Nanobody variants against proteinase inhibitor I13

A lone tryptophan, set in a strand near two isoleucines and a loop carrying both acidic and basic side chains, marks the binding site on proteinase inhibitor I13 from Asteraceae. All structures and outcomes here came from computer prediction, and none was measured in an assay.

Target (possibly one domain of the protein): MNKVCAWMINTGKDSWPELVGAKGEAAAATIEKENPLVNAIVILEGTPTPRDFRCDRVWVWVNDKGVVTRTPIIT

Starting nanobody: QVQLVESGGGLVQVGGSLRLSCVVSGSTSKYNLMGWYRQAPGKRREMVADISGTGYANYAGSVKGRFTISRDNAKKTSYLQMNNVKPEDTGVYYCRLISYRDYWGQGTQVTVSS

Structure prediction before any mutation:
């Protein structure tokens, strides 16, 4: 069974492990440039998030210095 | 410092329409999520709708087809257009901003009457 986002074609980069350690806003800009179908949202570790899954959203989790702490992925 | 101010709440008749606004003041990241939540008396606060910076919206099932969320990034404002309101839409409506941190407005009352 294909995942909901599996039919995204050709521009469907869905993970950015190389951005861990980058500044959050720079990472968000890179994500939106590399996949124009998603929005990146910069969010501090520990912030409650909606419990849904979406093909257009990437959480850019940062620490209190604004540095990316998790691999950004479409969720 | 970031502040969220809701407006537009009030009394509306069943089947009517109402538009809520939430203005964000203060410095925020443009990589954010704006949303609307509501809380009826005796119930938990629930998500109604949210919208990303490029305008992709998501809705609770109970409001799909009746409510529309939108945003004006230049004015730092989100809107909730409530159409065909029902008695169960009564409650306090809170705007939320996720922009680095989690921010909430103070709420605006919506009361649906027959």
């Amino acid at each position: 069974m294909n995942k909901v986002c599996a039919w995204m074609i050709n521009t469907g980069k869905d993970s950015w492990p190389e951005l861990v350690g980058a500044k959050g806003e720079a990472a968000a800009a890179t994500i939106e440039k590399e996949n124009p179908l998603v929005n990146a949202i910069v969010i501090l570790e520990g912030t409650p998030t909606p419990r849904d899954f979406r093909c257009d959203r990437v959480w850019v989790w940062v620490n209190d210095k604004g540095v990316v702490t998790r691999t950004p992925i479409i969720t | 410092q970031v502040q969220l101010v809701e407006s537009g709440g009030g009394l509306v008749q069943v089947g009517g329409s109402l538009r809520l606004s939430c203005v964000v003041s203060g410095s925020t990241s443009k990589y954010n999520l704006m949303g609307w939540y509501r809380q009826a008396p005796g119930k938990r606060r629930e998500m109604v709708a949210d919208i990303s910076g490029t305008g992709y919206a998501n809705y609770a099932g109970s409001v799909k087809g009746r409510f529309t969320i939108s945003r004006d990034n230049a004015k730092k404002t989100s809107y909730l257009q409530m159409n065909n309101v029902k008695p169960e839409d009564t409650g306090v409506y809170y705007c939320r901003l996720i922009s680095y941190r989690d921010y909430w407005g103070q709420g605006t009352q919506v009361t649906v009457s027959s």

Residues were numbered sequentially along each chain, not by an antibody scheme. Every swap was in the nanobody, and target residues are labelled as such. Each candidate was built on the running best and compared with it.

Candidate 1. Tyr56→Lys (CDR2) and Asp102→Lys (CDR3) replaced residues resting on target Asp56 and Thr47, respectively. The modelled complex was destabilized. Lys56 formed a salt bridge with target Glu32, but Lys102 found no steady partner. The nanobody shifted and lost Asp50's salt bridge to target Arg54 and Ser52's hydrogen bond to target Asn39, which probably outweighed the gain.

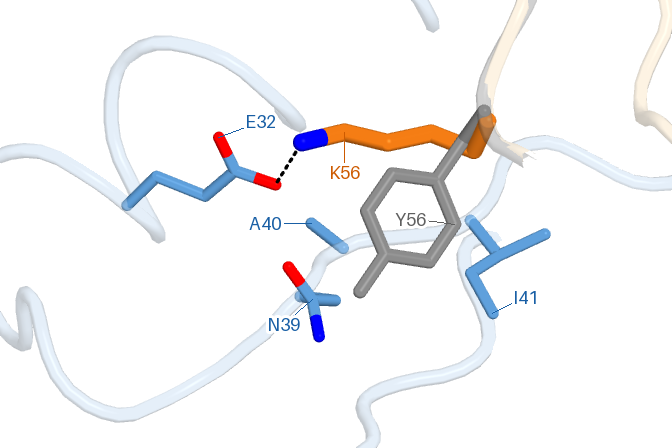
Tyr56→Lys near target Glu32 and Asn39, with the old binder overlaid on the new pose (old side chain gray, new orange, target blue). These views use one predicted model apiece and draw its polar contacts as dashes; the description keeps to bonds found in a majority of the models.

Candidate 2. Gly53→Tyr and Tyr56→Thr changed a CDR2 glycine without steady contacts and the ring lying against target Asp56. The variant was predicted to bind far less strongly. No reliable pose emerged, so neither added bulk at 53 nor the missing ring at 56 could be singled out.

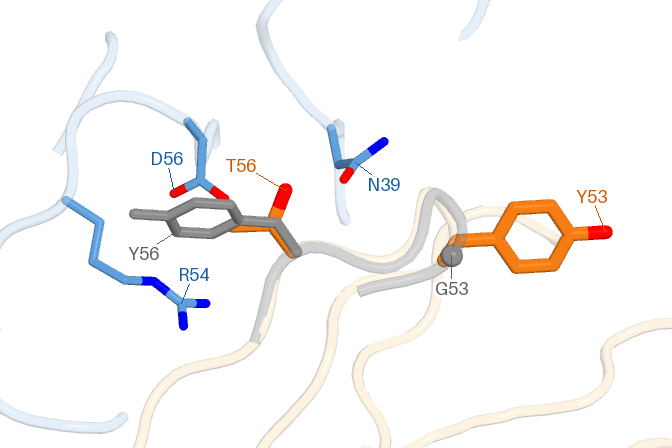
Gly53→Tyr and Tyr56→Thr, overlaid on the earlier pose, near target Asn39, Arg54 and Asp56.

Candidate 3. Tyr31→Phe removed the hydroxyl from a CDR1 residue that touched target Glu25, Ala28, Ala29 and Glu32 and paired backbones with target Val42. The predicted grip was about as tight as before. Phenylalanine kept every contact, suggesting the hydroxyl was dispensable.

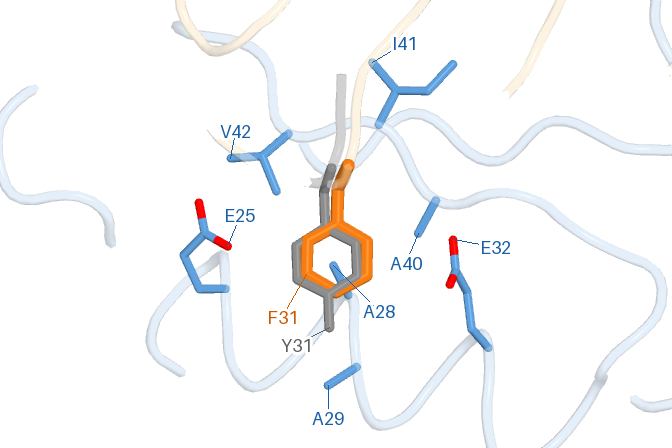
Tyr31→Phe near target Glu25, Ala28, Glu32 and Val42.

Candidate 4. Asn58→Ile replaced a CDR2 amide that hydrogen-bonded to target Asp52 and leaned on target Arg54. The computed binding was far weaker than in the running best. The pose became uncertain, plausibly because a hydrocarbon side chain cannot hydrogen-bond to this charged loop.

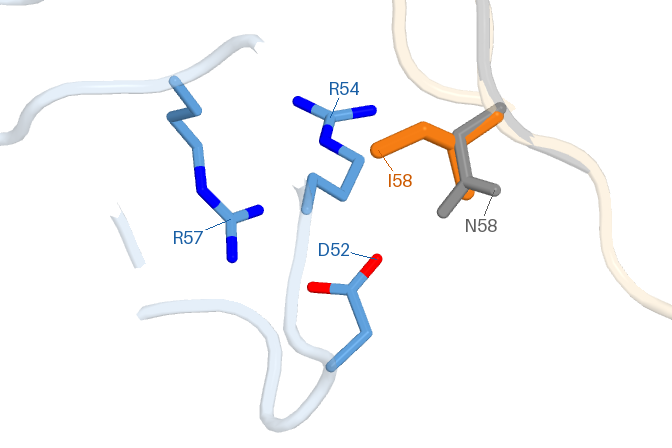
Asn58→Ile, overlaid on the earlier pose, near target Asp52 and Arg54.

Candidate 5. Tyr31→Ile removed the CDR1 ring, while Tyr100→Phe altered a CDR3 residue that touched target Val62 and paired backbones with target Val42 and Leu44. Together they had little predicted effect. Ile31 moved to target Asn39, Ala40 and Ile41, apparently an adequate alternative. Phe100 kept the backbone pairing, which needs no hydroxyl.

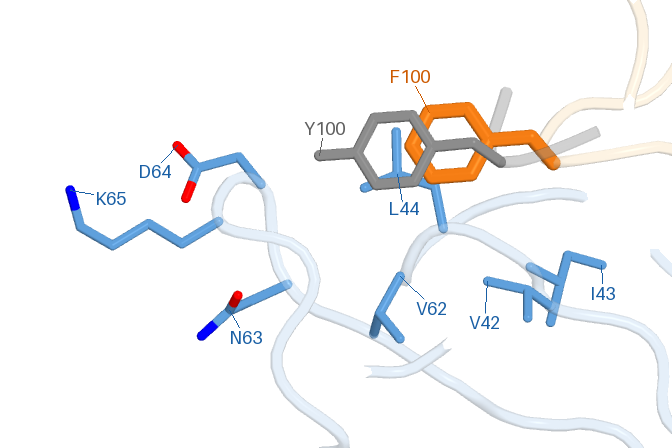
Tyr100→Phe near target Val42, Leu44 and Val62.

Candidate 6. Lys30→Arg changed a CDR1 residue that grazed target Glu25, and Ile98→Val shortened a CDR3 side chain seated on target Ile43 and Trp59. Predicted affinity fell sharply. Arg30 gained a salt bridge to target Glu32, but Val98 no longer reached the tryptophan, and Tyr100 lost both backbone bonds. A loosened CDR3 was the likely cause, though neither swap was isolated.

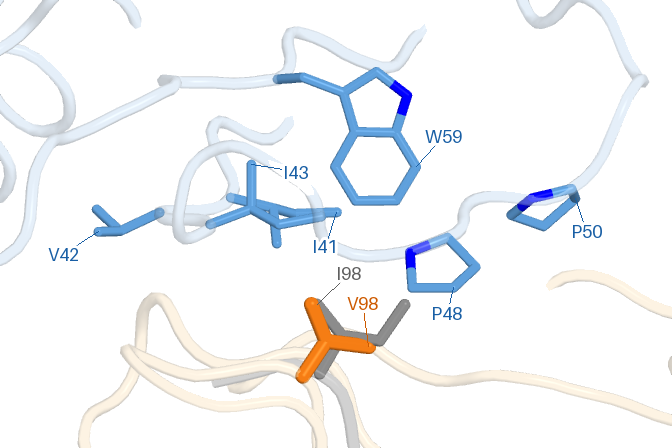
Ile98→Val near target Ile43 and Trp59.

Candidate 7. Leu33→Gly (CDR1) removed a side chain touching target Ile41, and Arg96→Val (CDR3) removed one that hydrogen-bonded to the backbone of target Pro48. When these were modelled, the complex was greatly destabilized. It had no dependable pose, and either lost contact could have been responsible.

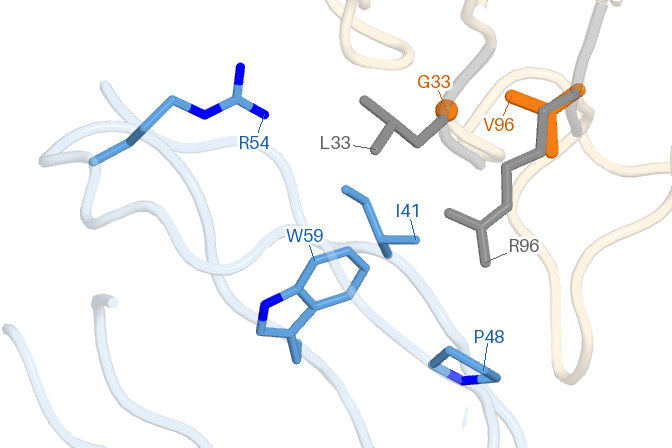
Leu33→Gly and Arg96→Val, overlaid on the earlier pose, near target Ile41 and Pro48.

Candidate 8. Asp102→Asn neutralized the CDR3 residue beside target Thr47. The variant was expected to bind more strongly and became the running best. Asn102 hydrogen-bonded to the backbone of target Pro48, and Tyr100 gained a bond to target Glu25. The amide probably helped because, unlike a carboxylate, it can donate to a backbone carbonyl.

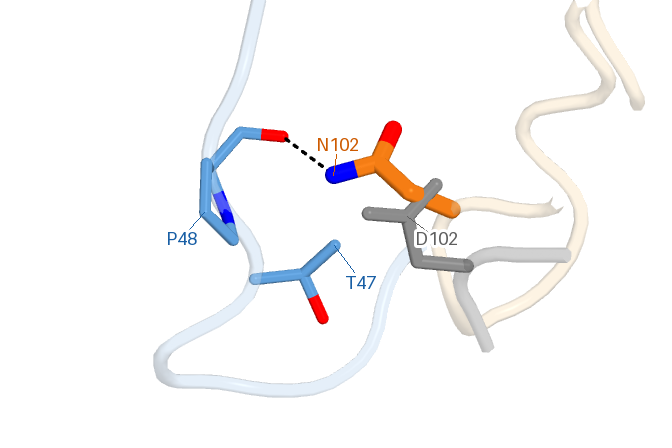
Asp102→Asn near target Thr47 and Pro48.

Candidate 9. Tyr31→Asn shrank the residue resting on target Ala28, Ala29 and Glu32 and backbone-paired with target Val42. The modelled grip loosened. Asn31 made only a hydrogen bond to target Glu32, while Ser29, Leu33 and Ser52 each lost a contact. In this arrangement, a small polar group apparently could not replace the ring's packing.

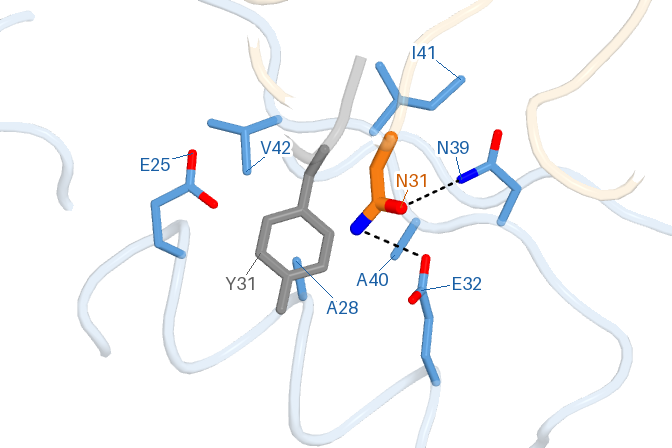
Tyr31→Asn near target Ala28, Glu32 and Val42.

Candidate 10. Lys30→Arg, at a position now without steady contacts, accompanied Tyr31→Asn, which again removed the ring from the target's helix. Computed binding was weaker than in the running best. Arg30 found no partner, Asn31 only skimmed the surface, and Ser52 and Thr54 lost their bonds to target Asn39. Arginine seemingly offered no compensation.

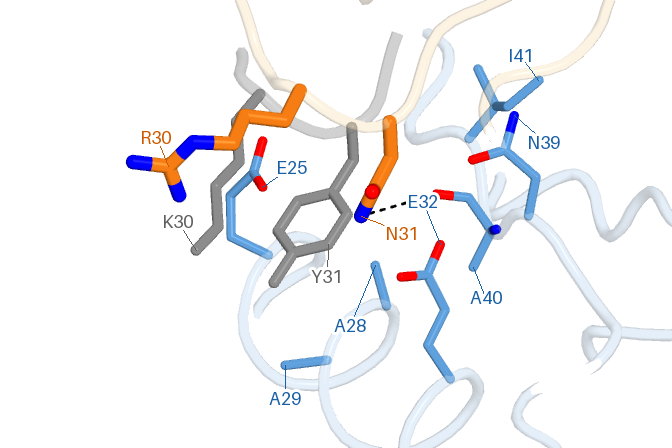
Lys30→Arg and Tyr31→Asn near target Glu25, Glu32 and Asn39.

Candidate 11. Arg101→Tyr changed the CDR3 residue against target Leu44, and Asn102→Asp changed the one bonded to target Pro48. The pair was predicted to be unfavorable. Tyr101 kept its contact, but Asp102 lost the hydrogen bond and merely touched target Thr47. Given candidate 8, the returning carboxylate was the likelier cause.

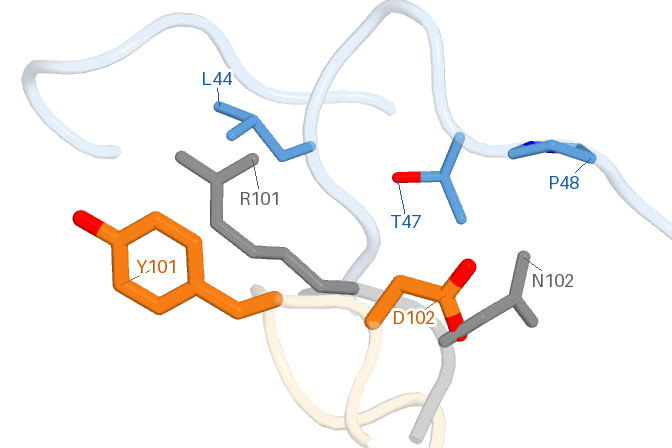
Arg101→Tyr and Asn102→Asp near target Leu44, Thr47 and Pro48.

Candidate 12. Asn32→Gly removed a CDR1 side chain that brushed target Ala40 and Ile41, and Thr54→Val replaced a CDR2 hydroxyl bonded to target Asn39. Predicted affinity rose, making this the running best. Val54 nestled against target Val38, Asn39 and Asp56. Ser52 bonded to target Asp56 and the Gly53 backbone to target Asn39, while Tyr31 drew away from the helix. Closer CDR2 seating probably explained the gain, though either swap could have produced it.

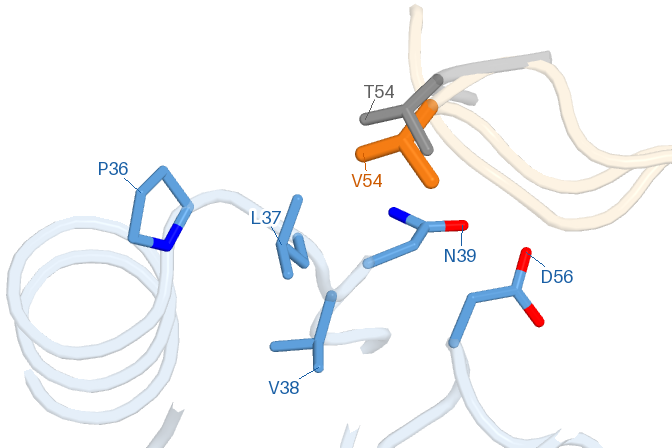
Thr54→Val near target Val38, Asn39 and Asp56, with the old binder overlaid on the new pose.

Candidate 13. Gly53→Ser added a side chain where the backbone bonded to target Asn39. The modelled complex was essentially unaffected, and the swap was not kept. Serine added a second bond to that residue, but Val54 traded it for target Leu37, so the changes may have cancelled.

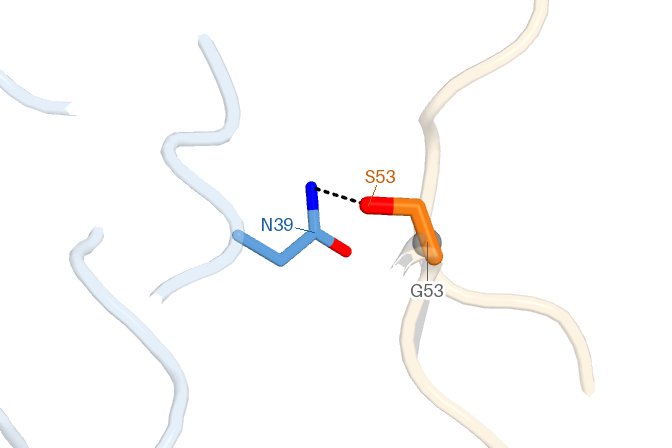
Gly53→Ser beside target Asn39.

Candidate 14. Leu33→Ile altered a residue now touching target Pro50, and Ile98→Trp enlarged one lying on target Ile43, Pro50 and Trp59. The variant was predicted to bind less strongly. Ile33 reached target Ile41, Arg54 and Arg57, and Trp98 added target Thr49 and a bond to the target Pro48 backbone. Arg96 lost its own bond there, perhaps displaced by the indole, but the contacts gave no clear explanation.

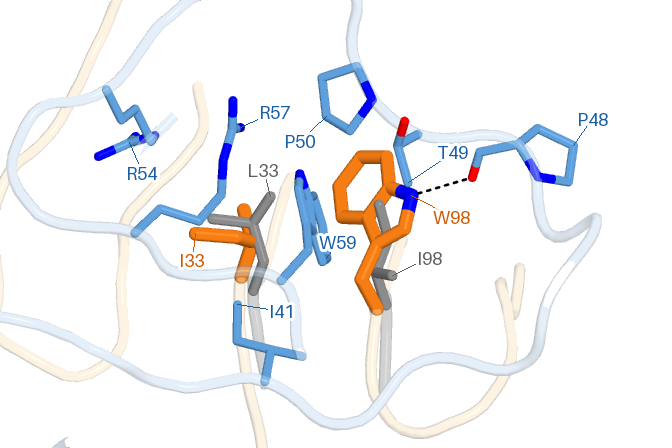
Leu33→Ile and Ile98→Trp near target Ile41, Pro48, Pro50 and Trp59.

Candidate 15. Gly32→Tyr put a ring at a position in faint contact with target Asn39 and Ile41. The predicted grip was looser than before. Tyr32 itself hardly engaged. Ser29 and Tyr31 returned to the target's helix while Val54 lost target Asn39, suggesting that the bulk disturbed the seating of CDR2.

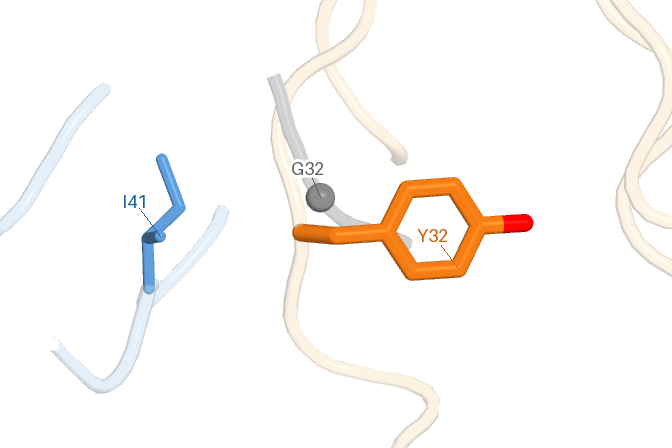
Gly32→Tyr near target Ile41.

Candidate 16. Tyr31→Asn changed a residue now held only by a backbone bond to target Asn39, and Asn58→Gln lengthened one that had drifted to the edge of target Asp52 and Arg54. Computed binding was stronger, and this became the running best. Asn31 kept the backbone bond. Gln58 hydrogen-bonded to target Asp52 and, like Leu33, lay against target Arg54. Glutamine's reach probably helped, and the ring at 31 now had little packing to lose, but the swaps were not separated in this setting.

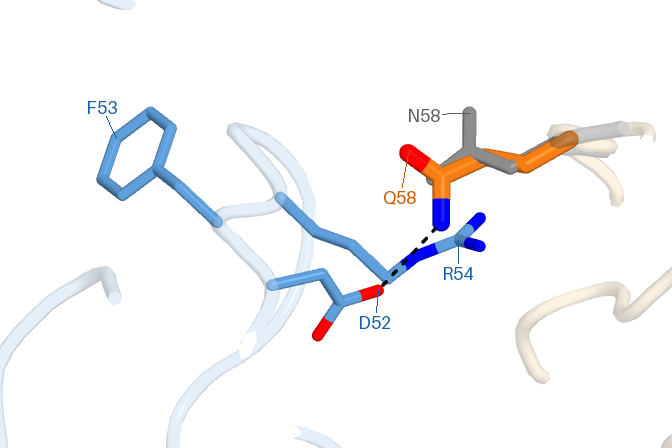
Asn58→Gln near target Asp52 and Arg54.

Candidate 17. Ile51→Tyr enlarged a CDR2 residue that scarcely met target Arg54. The swap was predicted to be unfavorable. Tyr51 gained nothing, Leu33 moved from target Arg54 to Pro50 and Trp59, and Ser52 and Gly53 lost contacts with target Asn39. The ring may have distorted the loop.

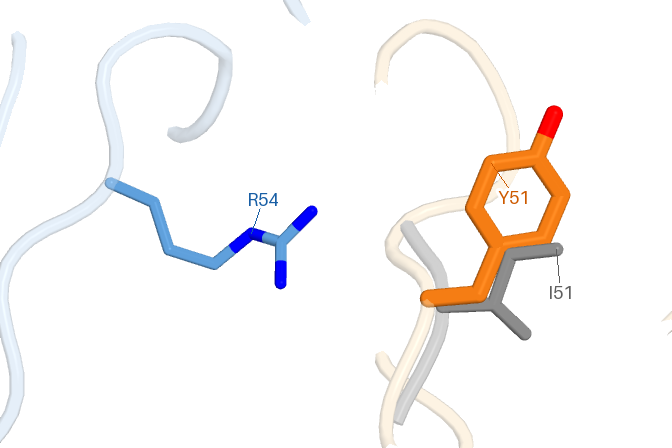
Ile51→Tyr near target Arg54.

Candidate 18. Asn31→Tyr and Gly53→Arg changed two residues whose backbones bonded to target Asn39. Predicted affinity stayed about level, and neither swap was kept. Arg53 retained its bond and added a salt bridge to target Glu32, possibly offset by the looser hold of Tyr31 and Val54 on target Asn39.

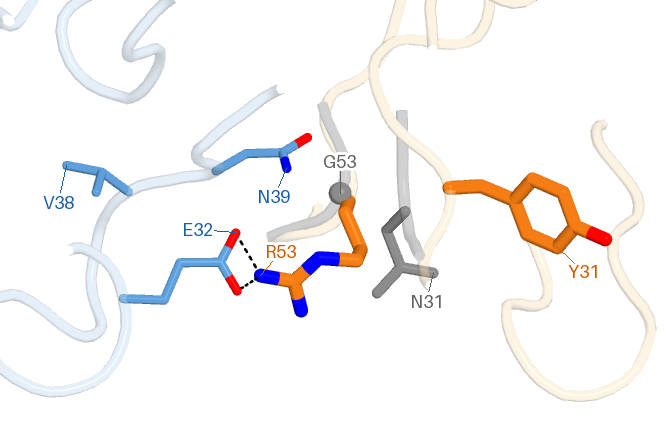
Asn31→Tyr and Gly53→Arg near target Glu32 and Asn39.

Candidate 19. Tyr56→Ser removed the ring against target Asp56, and Gln58→Asn shortened the amide contacting target Asp52 and Arg54. The modelled complex was destabilized. Both positions kept their hydrogen bonds but lost their packing, and Leu33 left target Arg54. Hydrogen bonds alone apparently did not hold this loop as well.

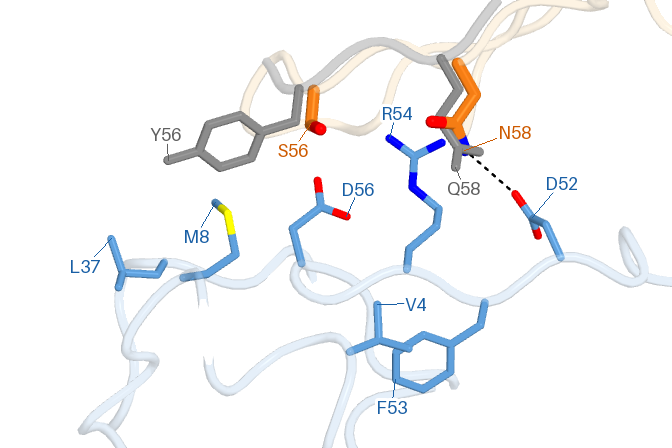
Tyr56→Ser and Gln58→Asn near target Asp52, Arg54 and Asp56.

The best design overall was candidate 16, which carried Tyr31→Asn, Asn32→Gly, Thr54→Val, Asn58→Gln and Asp102→Asn. It was predicted to bind far more strongly than the starting nanobody, with a confidently modelled interface.

Final nanobody: QVQLVESGGGLVQVGGSLRLSCVVSGSTSKNGLMGWYRQAPGKRREMVADISGVGYAQYAGSVKGRFTISRDNAKKTSYLQMNNVKPEDTGVYYCRLISYRNYWGQGTQVTVSS

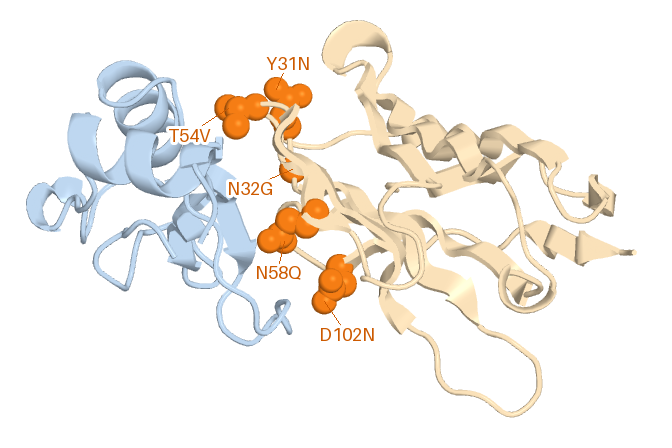
The final complex, with the target pale blue, the nanobody pale orange and the changed side chains as orange spheres.

The predictions favored a binder that engaged three patches. Along the strand and loop from target Val42 to Pro50, they favored backbone pairing through aromatic residue 100, a medium hydrophobic Ile98 reaching target Ile43 and Trp59, and a neutral hydrogen-bond donor at 102 for target Pro48. At the charged loop, they favored Asp50 opposite target Arg54, a long amide at 58 for target Asp52, and packing from Leu33 and Tyr56. Around target Asn39, they favored backbone bonds from 31 and 53, with compact Gly32, Ser52 and Val54. The ring at 31 appeared useful while it lay on the target's helix, and dispensable afterwards.

The predictions disfavored bulk at 32 or 51, isoleucine at 58 and aspartate at 102. Paired swaps that resized Ile98, removed Tyr56 or replaced Leu33 also fared worse, and no candidate with a new salt bridge to target Glu32 improved predicted binding.